Scientist: The target is peptide deformylase: MAQLNIRTEHDPALRKKSRPVTEITQRIRTLLDDMLETMRAADGVGLAAPQVGVLRRIVVIEVTPGEVLELINPKILAQSGEMTGLEGCLSVPGKQGVVKRPSFVRVEALDRNGVMQTYEGTELLARCLCHEIDHLDGILYTDKAEKIIYPDEDGEYSEDDET

The starting minibinder is: DLEEELRIAKEYYSVLVIRADFLEYKIERGTSNTKKAEKLLKMLKKFAAIAKKLIKAFEGPGRSEADILRRFPKFYRRMRGSAGRFLPFLLFI

Colleague: All structures and outcomes here are computed rather than measured, so real binding may differ.

Scientist: What does F92K/I93M do?

Colleague: It is predicted to be beneficial and becomes the parent. At the binder's tip, Met93 gives up isoleucine's contact with target Val45 but adds backbone hydrogen bonds to target Gln51 and Leu90. Binder Lys92 keeps the backbone bond to target Val45 while losing touch with Cys89. Unbranched methionine may let the backbone settle better, though either edit could be responsible.

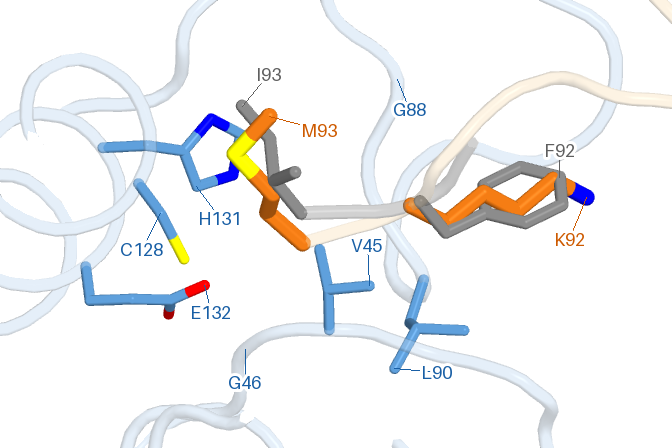
F92K/I93M near target Val45, Gly88, Leu90 and His131, with old side chains gray, new ones orange and target residues blue. Throughout, dashed lines are the polar contacts of just the one model drawn; a bond that most other predictions lack is treated as absent in the text.

Scientist: What about F75Y/F86Y?

Colleague: It is predicted to be neutral, so the parent stays. In the binder's terminal loop, position 86 trades target Leu86 for Gln96, Ile149, Tyr150 and Pro151. In helix 4, position 75 loses target Asp161, and elsewhere binder Asp21 leaves target Pro65. The gains and losses may cancel.

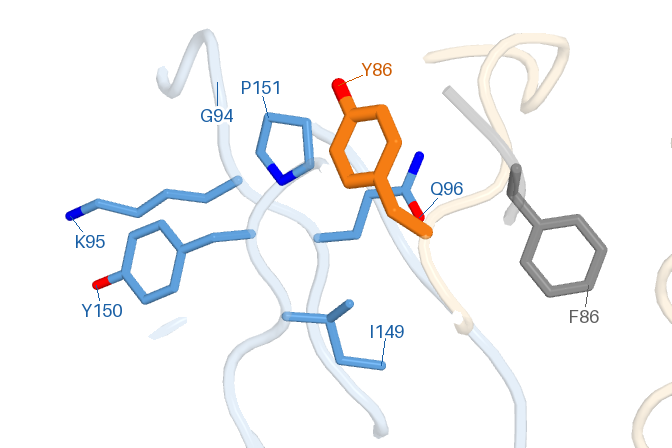
F86Y near target Gln96 and Ile149 to Pro151, with the old binder overlaid on the new pose.

Scientist: And F22Y/M43V?

Colleague: Computed binding goes down. Phe22, in the binder's first helix, lies against target Val45 and Glu62 through Pro65. Tyrosine hydrogen-bonds to Glu62 but retains only the Pro65 packing, suggesting that a hydroxyl suits this patch poorly. Binder Val43, in helix 2, keeps target Tyr157 and adds Glu159, but its effect cannot be separated.

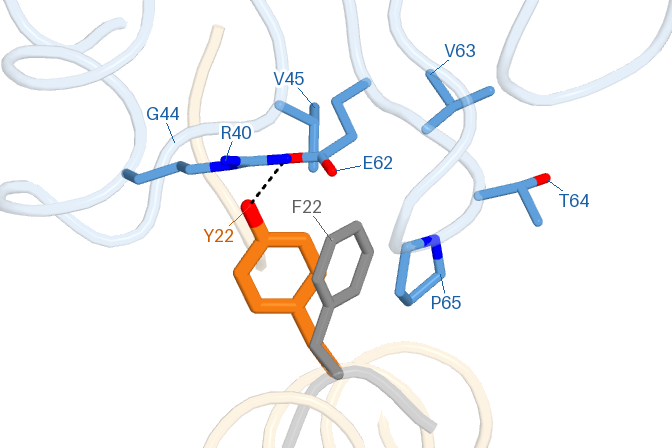
F22Y beside target Val45 and Glu62 to Pro65.

Scientist: How does K74Q/L90K fare?

Colleague: It comes out behind in the prediction. The binder's loop residue Leu90 rests against target Glu87, Gly88 and Gln96, whereas lysine keeps only Gln96, and the binder shifts. A charged end may fit there less well than compact leucine. Binder position 74, in helix 4, only grazes the target's tail in either form.

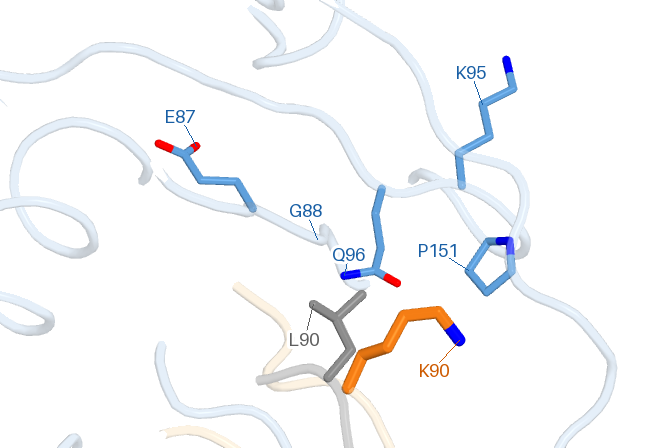
L90K near target Glu87, Gly88 and Gln96.

Scientist: What happens with M79L/F86Q?

Colleague: Computed binding goes up, and this mutant becomes the parent. Where binder Phe86 touched target Leu86, glutamine lies against target Gln96 and Ile149 through Pro151, hydrogen-bonding to the backbones of Gly94 and Ile149. Tyrosine reached that patch without these bonds, so the amide probably matters. Binder Arg85 also gains a salt bridge to target Asp152. Position 79, in helix 4, has no lasting target contact before or after, though it could contribute indirectly.

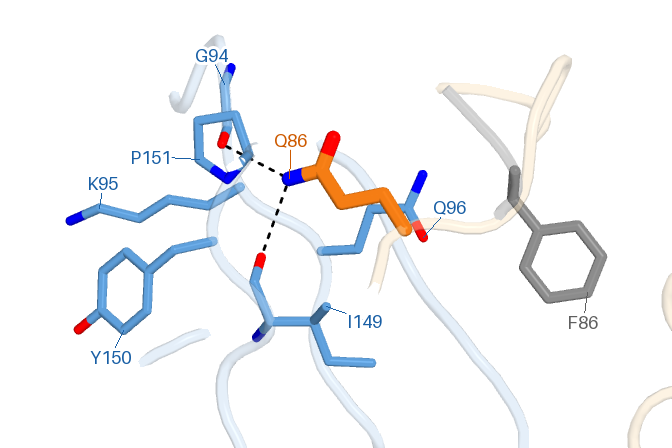
F86Q near target Gly94, Gln96 and Ile149, with the old binder overlaid on the new pose.

Scientist: What about Q86E/F89H?

Colleague: The modelled interaction gets much weaker. Binder Glu86 loses both of glutamine's hydrogen bonds and merely brushes target Tyr157. Glutamate has a similar shape but cannot donate hydrogen bonds to backbone carbonyls, a plausible cause. In the same binder loop, His89 touches target Tyr157 as phenylalanine did.

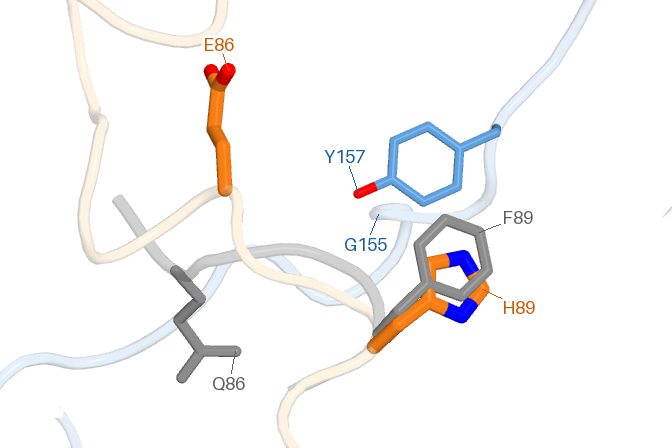
Q86E/F89H near target Gly155 and Tyr157, with the old binder overlaid on the new pose.

Scientist: And E11S/D21A?

Colleague: It is far less likely to bind, by the model. Both edits shorten side chains in helix 1. Binder Ser11 keeps the hydrogen bond to target Leu86 but loses Gly85, while binder Ala21 scarcely reaches target Pro65, where aspartate rested. The binder moves, and its Gln86 loses target Gly94 and Gln96, so these helix contacts may help position the loop.

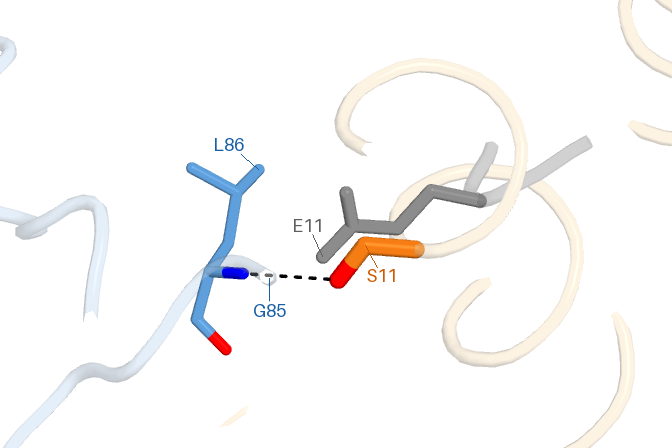
E11S beside target Gly85 and Leu86.

Scientist: How about R7T/E11S?

Colleague: It is predicted to be deleterious. In helix 1, binder Thr7 settles against target Thr84, which arginine only skimmed. Binder Ser11 again loses target Gly85, the pose changes, and binder Gln86 loses the same partners. The repetition suggests that glutamate's reach is useful, although E11S never appears alone.

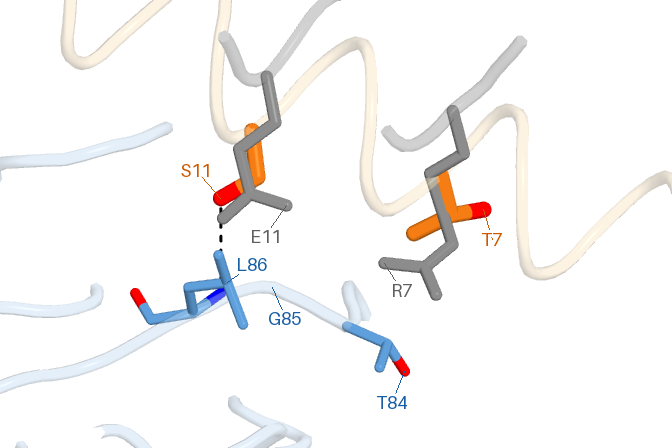
R7T/E11S beside target Thr84, Gly85 and Leu86.

Scientist: What does E4L/P73R do?

Colleague: Computed binding falls sharply. Binder Pro73, in helix 4, touches target Thr163, while arginine finds no stable partner. Position 4, in helix 1, has none either way. The binder shifts and its Glu11 loses the hydrogen bond to target Leu86. Proline's rigidity may matter, but the local contacts hardly explain so large a drop.

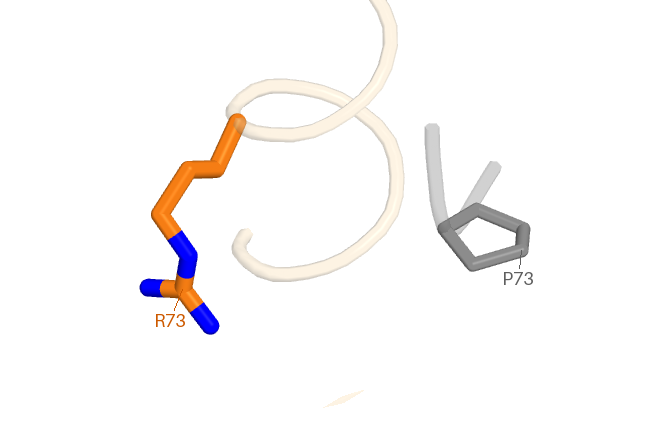
P73R, with the old binder overlaid on the new pose and no target residue close enough to draw.

Scientist: And F72R/Y76R?

Colleague: It comes out far behind in the prediction. Binder Phe72, in the loop before helix 4, touches target Thr163, and arginine does not. Binder position 76, within that helix, has no persistent target contact in either form. The pose changes, and binder Gln86 loses target Gly94 and Gln96. Swapping two aromatic rings for charges may disturb the binder's own packing.

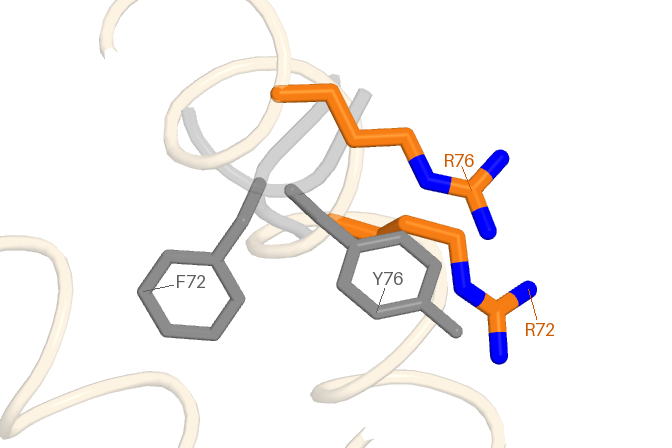
F72R/Y76R, with the old binder overlaid on the new pose and no target residue near enough to show.

Scientist: What about I18M/F72R?

Colleague: It is predicted to be strongly deleterious. In helix 1, binder Met18 nestles against target Val45 and Leu124, where isoleucine only brushed Val63 and Leu124. But binder Arg72 again loses target Thr163, the binder moves, and its Gln86 loses both hydrogen bonds. F72R is the shared suspect in these two mutants, though neither isolates it.

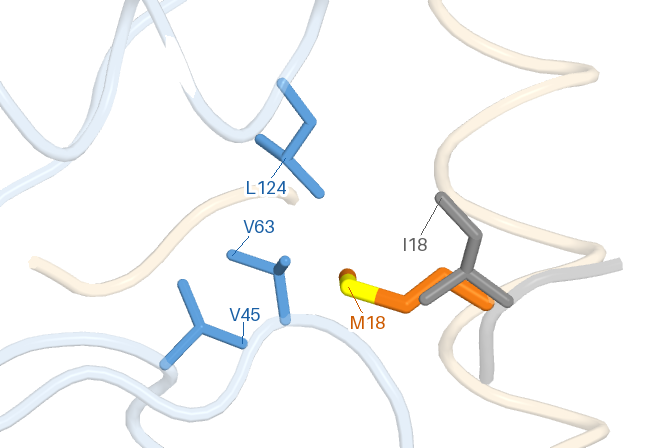
I18M among target Val45, Val63 and Leu124.

Scientist: How does K74R/F89L do?

Colleague: The modelled interaction weakens greatly. Binder Arg74 hydrogen-bonds to the backbone of target Asp160 and Thr163, which lysine barely reached. However, binder Leu89 loses phenylalanine's contact with target Tyr157, and binder Gln86 again loses both bonds. Extra contact with the target's tail apparently cannot offset a loosened binder loop.

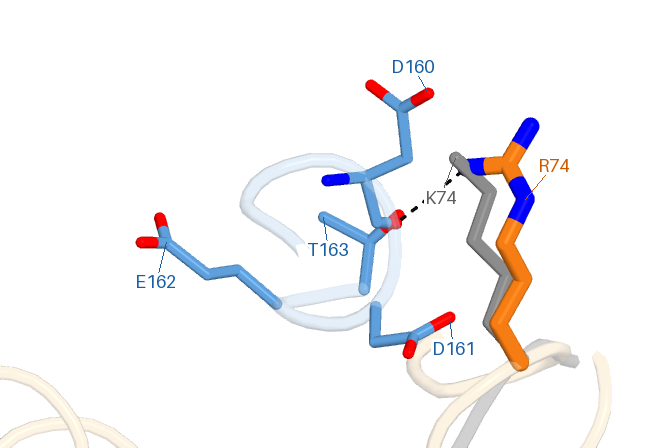
K74R beside target Asp160 to Thr163.

Scientist: And E11S/M93V?

Colleague: Computed binding drops steeply. Binder Val93 gains target Val45 but loses methionine's packing against target Arg127 and its backbone bond to target Leu90. Isoleucine also lacked that bond, so branching near the backbone may be unfavorable. Binder Ser11 once more loses target Gly85 and may share the blame.

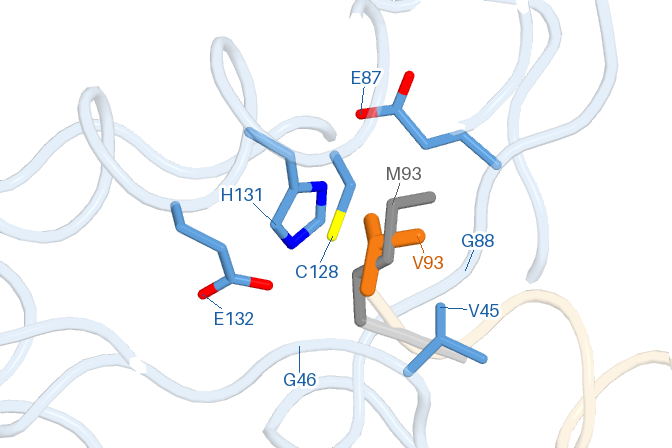
M93V near target Val45, Gly88, Cys128 and His131.

Scientist: What happens with R78H/M93S?

Colleague: It is much less likely to bind, by the model. Binder Ser93 keeps the backbone bonds to target Gly88 and Leu90 and adds hydrogen bonds to Gln51 and Glu132, but loses packing against Glu87, Arg127 and Cys128. In helix 4, binder His78 reaches target Glu156 and Tyr157, where arginine had no regular partner, and the pose changes. Polar bonds seem a poor substitute for methionine's bulk, though both edits may count.

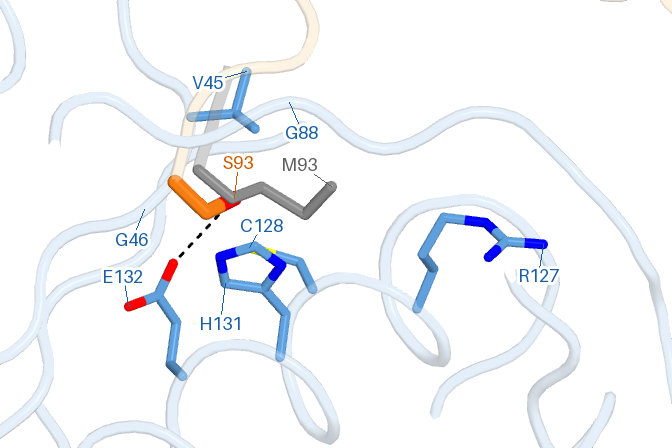
M93S near target Arg127, Cys128, His131 and Glu132.

Scientist: What about F75L/L90Q?

Colleague: The modelled interaction gets weaker. Binder Gln90 hydrogen-bonds to target Gln96 but gives up leucine's contacts with target Leu86 and Glu87. Binder Leu75 lies against target Glu162 and Thr163, where phenylalanine only grazed Glu162. As with lysine, a polar replacement at binder position 90 loses packing, which may explain the decline.

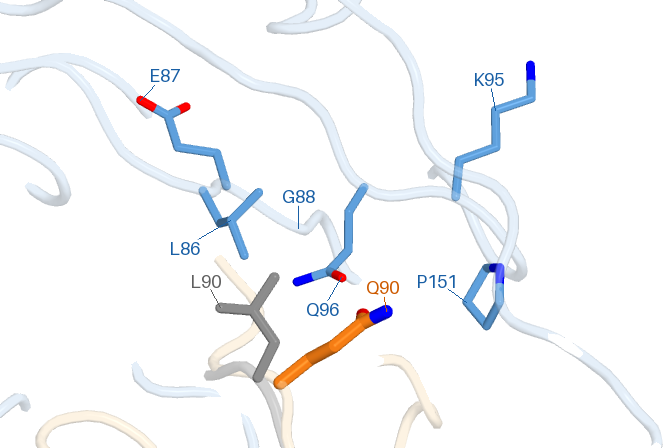
L90Q near target Leu86, Glu87 and Gln96.

Scientist: Which design is best overall?

Colleague: The one carrying M79L/F86Q/F92K/I93M. It comes out far ahead of the start in the prediction, with a confidently modelled interface: DLEEELRIAKEYYSVLVIRADFLEYKIERGTSNTKKAEKLLKMLKKFAAIAKKLIKAFEGPGRSEADILRRFPKFYRRLRGSAGRQLPFLLKM

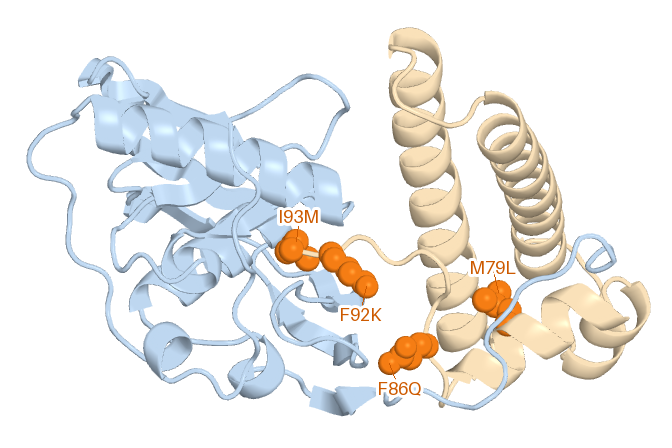
The whole final complex, with the target pale blue, the binder pale orange and the side chains changed by M79L/F86Q/F92K/I93M as orange spheres.

Scientist: So what does this target want from a binder?

Colleague: The predictions favor a well-seated terminal loop, though paired edits make each preference an inference. Binder position 93 suits a long, unbranched hydrophobic side chain against target Arg127, Cys128 and His131, with the backbones of binder residues 92 and 93 bonding to target Val45, Gly88 and Leu90. Position 86 suits an amide that reaches the backbone of target Gly94 and Ile149. Leucine is favored at binder position 90, and phenylalanine at 89 against target Tyr157.

Binder helix 1 appears to brace this arrangement, with Glu11 against target Gly85 and Leu86, and Asp21 and Phe22 around target Pro65. The predictions also favor keeping binder Phe72 and Pro73. They disfavor glutamate at binder position 86, polar residues at 90, small ones at 11 or 93, tyrosine at 22 and arginine at 72 or 73, as well as contacts with the target's acidic tail gained at the loop's expense.